Q: How does this 77-residue minibinder sit on its target, a phosphoesterase from Thermotogaceae?

Starting design: SERALERAKKAFEELREIAKEKSPKAWEYYEKNFEYYIRALEEAKPEELIDIVWNIGWSPGIREDVKKVVRKYLRDI

Target: MKRFLLISDSHVPVRMASLPDEILNSLKEYDGVIGLGDYVDLDTVILLEKFSKEFYGVHGNMDYPDVKEHLPFSKVLLVEGVTIGMCHGWGAPWDLKDRLLKVFNEKPQVILFGHTHEPEDTVKAGVRFLNPGSLAEGSYAVLELDGGEVRFELKTL

Here is the predicted structure of the unmutated complex.
């Protein structure tokens, strides 16, 4: 079993001064952290990398240029037999899932995304789409992967 | 294009007025950062305008207003 903290759209320091202590103090309790973009400064990314057991990140639309150089646009993970696509998303909220499906050469079982600031757990075209919402608005998630099973638990600060 | 930029600026200005009425926190944030966001729109590529309006407009209490404003001004960009 693998247990990840799943966060997106913290917008540090623009919308919140720093990552909340509740988040920072919990990092070591997870097997890793999945960051879905719009952090937005490199210092925030470096903190997550330094204090997490593992860090998997993609950049978002509003990330500063140094973050966009540091992290990829998209990423694929294979964890507990589950293929996971990571991409922040872009553009208007309509048809976003269709655009996200086209990011990956092979269709993953799960796509983790952000951008909309709306928590989401939906299925489209056989793919499960998971969005933790915006950390700046007090929303995040825990992702648990166990023997091919995916559990997604939305959390509030 | 110049028309897309004009529509994006109108979208941001409308969100600012909605925030003034509905969300003191969002209003304070927009007022503090107004010139920064106008400059960001002016420097953006046309395909980036929706992202900028979406991200600066997103605040608790006006989420549905942001969706409506984006549809109103930016649907065809």
């Amino acid at each position: 079993m693998k247990r990840f903290l799943l966060i997106s759209d913290s917008h540090v320091p623009v919308r919140m001064a720093s990552l909340p202590d509740e988040i920072l103090n919990s990092l070591k309790e997870y097997d890793g952290v999945i960051g879905l973009g719009d952090y937005v400064d490199l210092d925030t990314v470096i903190l997550l990398e330094k204090f997490s057991k593992e860090f998997y990140g993609v950049h978002g639309n509003m990330d500063y240029p140094d973050v966009k150089e540091h992290l990829p646009f998209s990423k694929v993970l294979l964890v507990e037999g589950v293929t996971i696509g990571m991409c922040h998303g872009w553009g208007a909220p309509w048809d976003l899932k269709d655009r996200l499906l086209k990011v990956f050469n092979e269709k993953p079982q799960v796509i983790l995304f952000g951008h909309t600031h709306e928590p989401e757990d939906t299925v489209k075209a056989g793919v499960r789409f998971l969005n933790p919402g915006s950390l700046a608005e007090g929303s995040y998630a825990v992702l648990e992967l166990d023997g091919g099973e995916v559990r997604f638990e939305l959390k509030t600060l | 294009s110049e028309r897309a930029l004009e529509r994006a600026k109108k979208a941001f200005e409308e969100l600012r007025e909605i925030a003034k009425e509905k969300s003191p926190k969002a209003w304070e944030y927009y007022e503090k950062n107004f010139e920064y966001y106008i400059r960001a729109l002016e420097e953006a590529k046309p395909e980036e305008l929706i992202d900028i309006v979406w991200n600066i407009g997103w605040s608790p209490g006006i989420r549905e207003d942001v969706k409506k404003v984006v549809r109103k001004y930016l649907r065809d960009i």

A: It has no reliably predicted position on the target. All structures and binding effects here are computed, not measured.

Q: The first trial changes the binder by Ala40Arg, in helix 2, and Arg75Gly, in a loop. Neither old residue has contacts that can be assigned. How does binding shift, if at all?

A: Predicted binding shifts upward. Arg40 grazes target Asn61 and Met62, and Gly75 grazes target Trp94. Such light contacts explain little, and neither change can be credited alone. This becomes the template, the best design so far, on which the next trial builds.

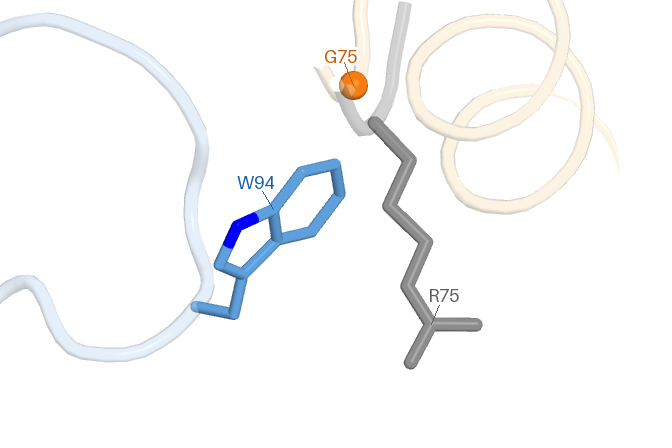
Arg75Gly near target Trp94, with the old side chain gray, the new residue orange and the target blue. The close-ups each come from a single predicted structure, whose polar contacts are dashed; the discussion ignores those that don't recur across predictions.

Q: Binder loop residue Trp58 lies against target Arg15, His117, Ser134, Ala136 and Glu137, hydrogen-bonding to His117. Would Trp58Thr bind less well than the template?

A: No, it is predicted to bind better, and is kept. Thr58 still touches His117 and makes a backbone hydrogen bond to Arg15, while binder Lys67 reaches target Pro93. The smaller side chain may let the loop settle closer.

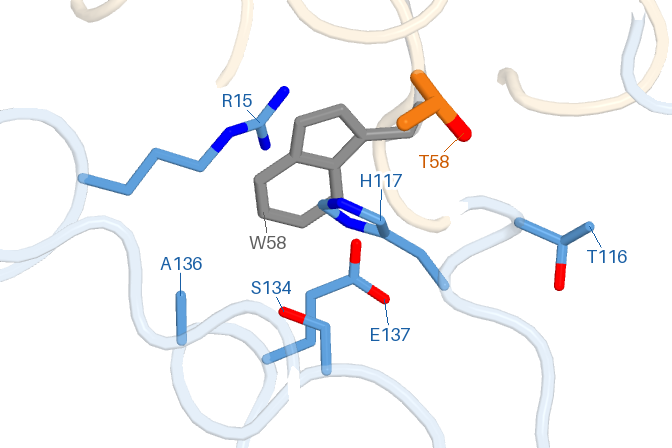
Trp58Thr among target Arg15, His117, Ser134, Ala136 and Glu137.

Q: In binder helix 4, Arg63 touches target His117 and Glu118 and forms a salt bridge with Glu137, while Arg71 rests on target Trp94. Would Arg63Asn with Arg71Tyr be a gain or a loss?

A: A large predicted loss, so the template stays. The binder no longer has a dependable placement. Losing the salt bridge is a plausible cause, though either change could contribute.

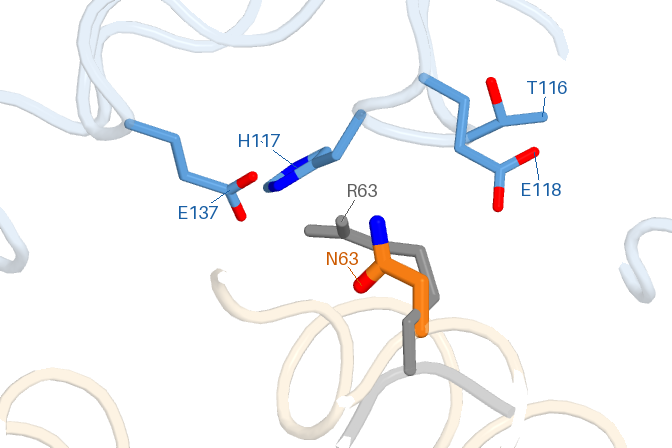
Arg63Asn with target Thr116, His117, Glu118 and Glu137.

Q: In binder helix 2, Tyr36 contacts target Val14, and Arg40 contacts target Met62. Is the interaction likely to be reinforced by Tyr36Ile with Arg40Ile?

A: No, it is predicted to be badly undermined, and both are dropped. Neither isoleucine holds a target contact, although binder Asp51 gains a hydrogen bond to target Asn61. The shorter, branched side chains probably cannot span the gap.

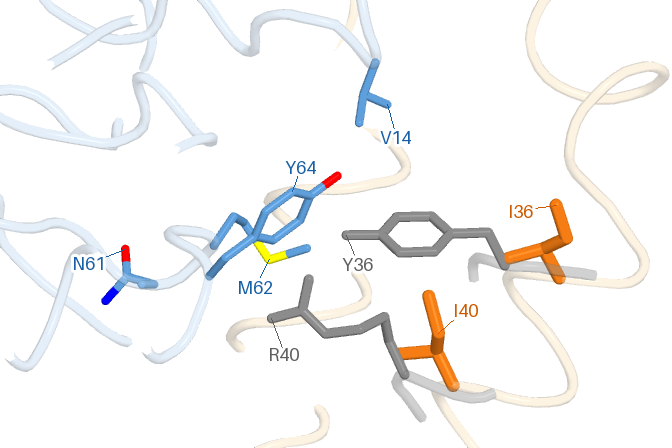
Tyr36Ile and Arg40Ile with target Val14, Asn61, Met62 and Tyr64.

Q: Asp51, in binder helix 3, touches target Asn61 and hydrogen-bonds to the backbone of target Gly91. Is Asp51Ser likely to gain or lose affinity?

A: It is expected to gain, and joins the template. Serine keeps both contacts. Binder Arg40 adds a hydrogen bond to the Asn61 backbone but nears the like-charged target Lys68, and binder Tyr29 loses its bond to target Arg15. A small, unbranched side chain may fit this spot more easily.

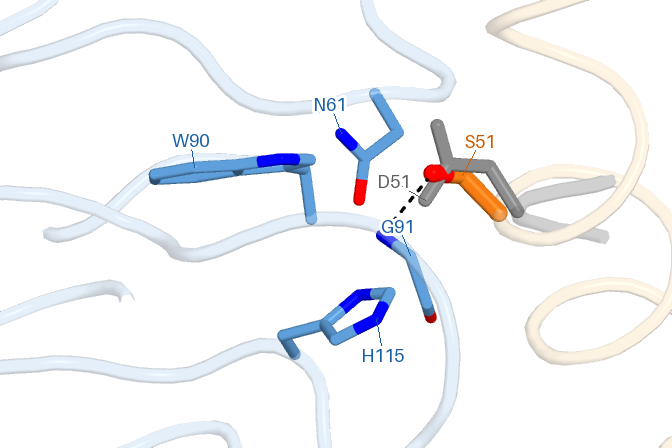
Asp51Ser beside target Asn61, Trp90, Gly91 and His115.

Q: In the binder loop, Thr58 contacts target Arg15 and His117, and Pro60 rests on target Glu137. What does Thr58Gln with Pro60His do to affinity?

A: It sharply reduces computed affinity, so neither is kept. Gln58 preserves threonine's contacts, but His60 only brushes Arg15. Binder Arg40 and Asn55 lose hydrogen bonds to target Asn61, while Asn55 gains one to target His115 and binder Arg63 pairs with target Glu118. Losing proline's rigidity may disturb the loop.

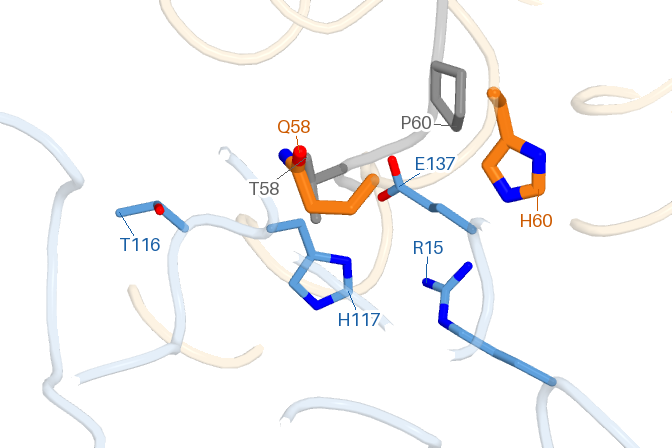
Thr58Gln and Pro60His with target Arg15, Thr116, His117 and Glu137.

Q: Trp54, in binder helix 3, covers target Pro93, His115 and Thr116 and hydrogen-bonds to the His115 backbone. How does binding shift with Trp54Phe?

A: Predicted binding hardly shifts, and the template keeps tryptophan. Phenylalanine covers the same residues without the hydrogen bond, while binder Asn55 gains one to His115. Aromatic packing may be what counts here, or the new bond may compensate.

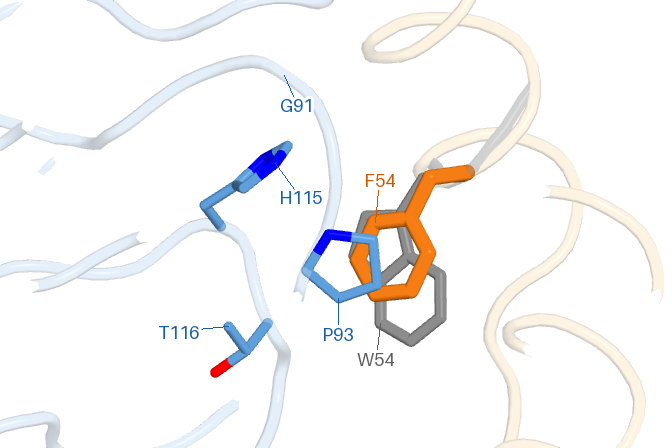
Trp54Phe against target Gly91, Pro93, His115 and Thr116.

Q: Binder Arg63 now touches target Glu118 and forms its salt bridge with target Glu137. Would Arg63Tyr bind less well?

A: Yes, far less well in the prediction, so arginine stays. Tyrosine lies against target His117 and Glu118 and hydrogen-bonds to Glu137 and the His117 backbone, and binder Thr58 also bonds to His117. Neutral contacts apparently cannot replace a positive charge beside these glutamates.

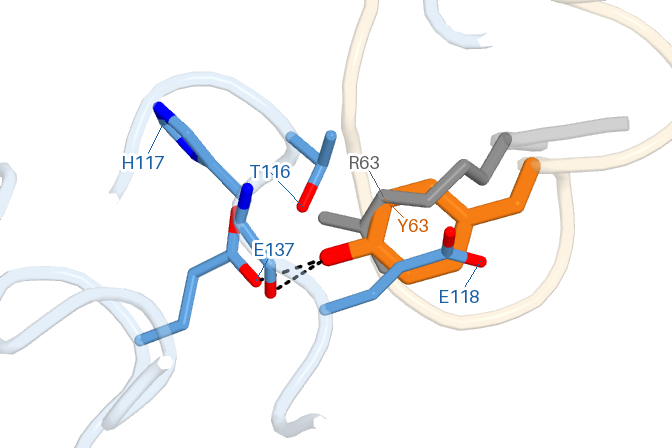
Arg63Tyr with target Thr116, His117, Glu118 and Glu137.

Q: Binder Arg40 hydrogen-bonds to the backbones of target Asn61 and Met62, leans on Met62 and lies near target Lys68. Would Arg40Val be a gain or a loss?

A: Neither, as modelled, and the template is unchanged. Valine only skims Met62, while binder Tyr29 regains its bond to target Arg15. Relief from repulsion by Lys68 may help offset the lost bonds.

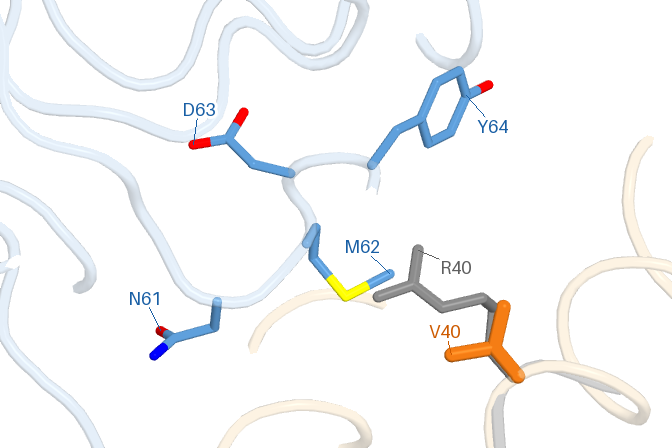
Arg40Val near target Asn61, Met62, Asp63 and Tyr64.

Q: Ile52, in binder helix 3, touches target Met62, and binder Thr58 contacts target Arg15 and His117. Would Ile52Tyr with Thr58Tyr reinforce the interaction?

A: No, it is predicted to be greatly undermined, and both are discarded. The tyrosines keep those contacts, and Tyr58 adds a bond to the His117 backbone and reaches target Glu137, but binder Arg40 loses its bond to target Asn61. Extra bulk may shift the binder, consistent with the earlier preference for threonine over tryptophan, though either ring could be responsible.

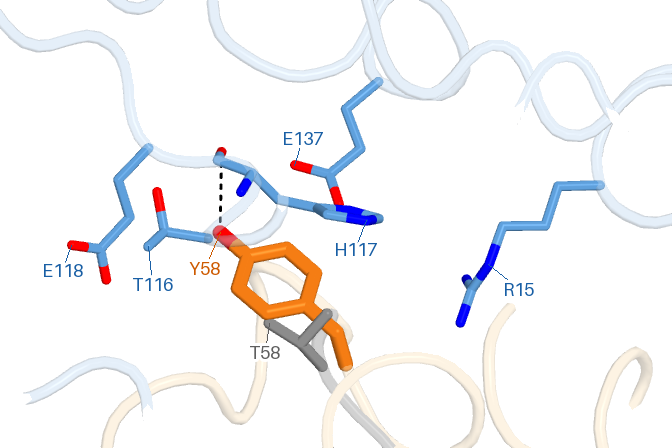
Thr58Tyr among target Arg15, Thr116, His117, Glu118 and Glu137.

Q: Binder Ser51 touches target Asn61 and bonds to the backbone of target Gly91. Is Ser51Asn likely to gain or lose affinity?

A: It is expected to lose, so serine remains. Asparagine makes the same contacts, and binder Tyr29 bonds to target Arg15, but binder Arg40 loses its bond to Asn61. Since asparagine is neutral, size may matter here more than charge.

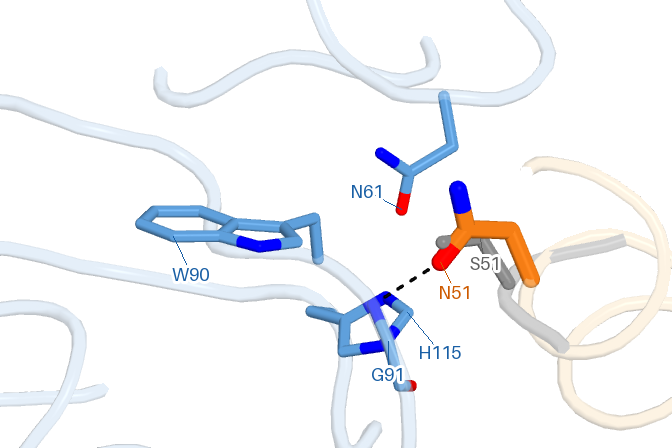
Ser51Asn beside target Asn61, Trp90, Gly91 and His115.

Q: Starting from those same serine contacts, what does Ser51Thr do to affinity?

A: It reduces predicted affinity and is set aside. Threonine retains the contacts, yet binder Arg40 loses its bonds to the backbones of target Asn61 and Met62. Even an added methyl group may alter how the neighbouring helix sits.

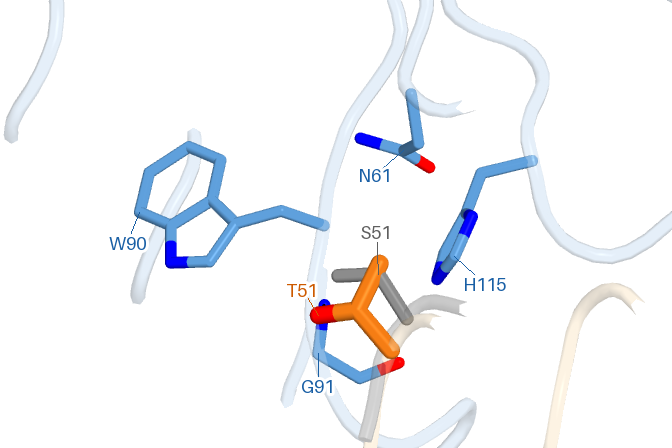
Ser51Thr beside target Asn61, Trp90, Gly91 and His115.

Q: Binder Pro60 rests on target Glu137. How does binding shift with Pro60Asn?

A: Computed binding shifts steeply downward, so proline stays. Asparagine finds no lasting target contact, and binder Asn55 loses its bond to target Asn61. Proline's ring restricts the backbone and probably holds the loop in shape, which would also fit the trial containing Pro60His.

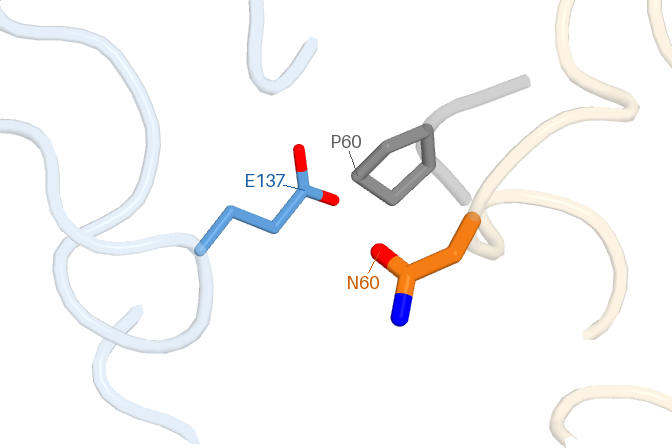
Pro60Asn near target Glu137.

Q: Asn55, in binder helix 3, bonds to target Asn61, touches target Met62 and makes a backbone hydrogen bond to target Arg15. Would Asn55Gly bind less well?

A: No, it is predicted to bind better, and enters the template. Glycine keeps only the bond to Arg15, but binder Tyr29 also bonds to Arg15, binder Tyr36 meets target Tyr64, and binder Ser51 adds a backbone bond to Asn61. Removing the side chain seems to let the surrounding surfaces close together.

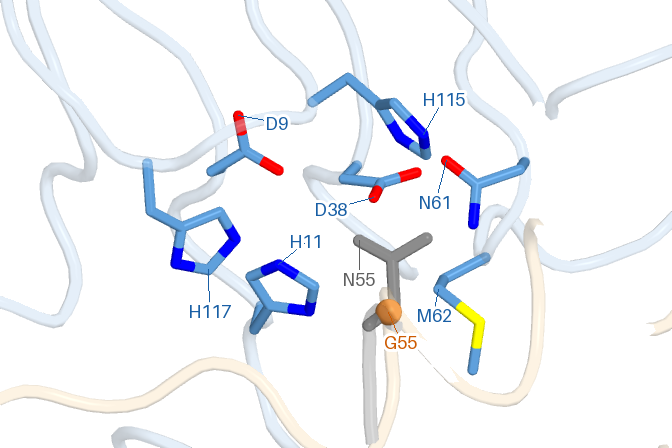
Asn55Gly facing target Asp9, His11, Asp38, Asn61, Met62, His115 and His117.

Q: Binder Ser51 bonds to target Asn61 and Gly91, and Val70, in binder helix 4, touches target Trp94. Would Ser51Asp with Val70Leu be a gain or a loss?

A: A predicted loss, and neither carries forward. Asp51 adds contacts with target Asn61, Trp90 and Gly91, and Leu70 and binder Ile50 both touch Trp94. However, binder Arg40 and Ile52 stop packing against target Met62. Crowding at position 51 would fit the earlier trials, but leucine's share is unknown.

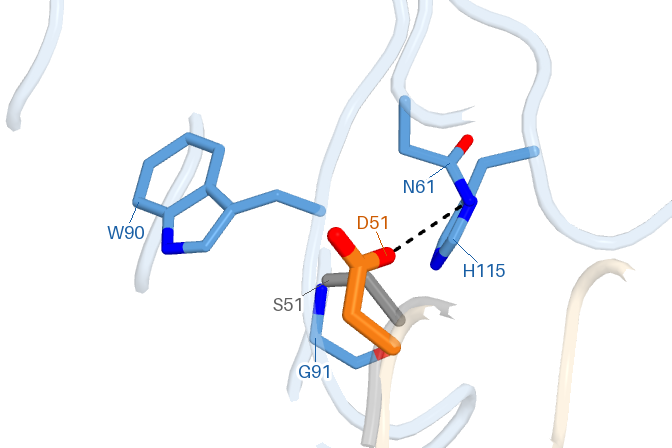
Ser51Asp beside target Asn61, Trp90, Gly91 and His115.

Q: Tyr29, in binder helix 2, lies against target Arg15 and hydrogen-bonds to it. Is Tyr29Phe likely to reinforce the interaction?

A: No, the modelled interaction is undermined, so tyrosine stays. Phenylalanine touches target Val14 and Arg15 but lacks the hydroxyl for that bond. Binder Tyr36 also leaves target Tyr64, and binder Arg63 leaves target His117, suggesting that the hydroxyl helps position this template.

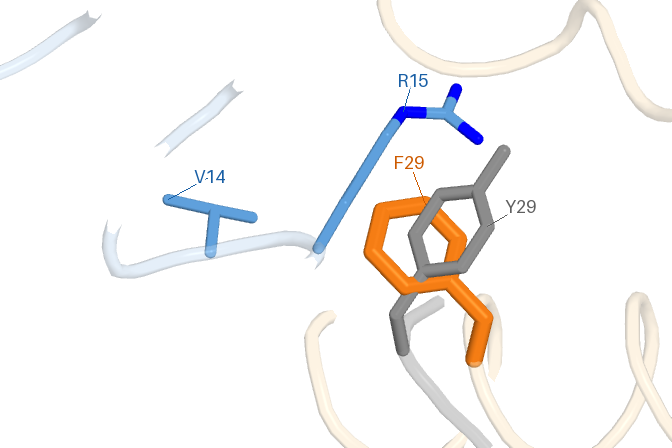
Tyr29Phe with target Val14 and Arg15.

Q: Binder Arg40 still bonds to the backbones of target Asn61 and Met62, close to target Lys68. Is Arg40Glu likely to gain or lose affinity?

A: It is expected to lose, and is not adopted. Although its charge complements Lys68, glutamate makes no stable target contact. Binder Tyr29 reaches target Val14, but binder Tyr37, Ile52 and Arg63 lose contact with target Val14, Met62 and His117, respectively. Since valine is tolerated, lost hydrogen bonds seem an incomplete explanation. Negative charge may be unwelcome near target Asp63.

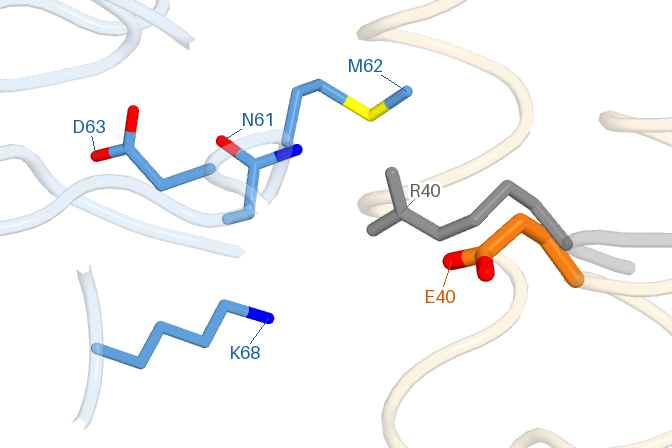
Arg40Glu near target Asn61, Met62, Asp63 and Lys68.

Q: Which design is best overall?

A: The one carrying Ala40Arg, Asp51Ser, Asn55Gly, Trp58Thr and Arg75Gly. It is predicted to bind far better than the start, with a confidently modelled interface.

Its sequence: SERALERAKKAFEELREIAKEKSPKAWEYYEKNFEYYIRRLEEAKPEELISIVWGIGTSPGIREDVKKVVRKYLGDI

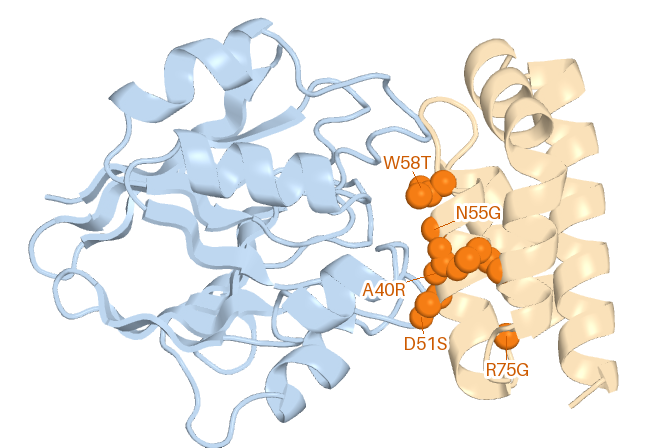
The final complex, with the target pale blue, the binder pale orange and side chains that differ from the start as orange spheres.

Q: What does this target want from a binder?

A: The predictions favor small residues where binder helix 3 and the following loop meet the target's loops: serine at 51 beside target Asn61 and Gly91, and glycine at 55 and threonine at 58, both making backbone bonds to target Arg15. Around them, they favor a tyrosine hydroxyl at 29 for Arg15, proline at 60, and positively charged arginine at 63 for target Glu137.

Nonpolar packing completes the modelled interface. Binder position 54 accepts tryptophan or phenylalanine against target Pro93 and His115. Binder Tyr37 and Ile52 meet target Met62, and binder Val70 meets target Trp94, though none of these three is tested alone. Binder position 40 accepts arginine or valine.

The predictions argue against larger side chains at binder positions 51, 55 and 58, glutamate at 40, and giving up Pro60 or the charge at 63. They favor a close overall fit over extra contacts from any single side chain.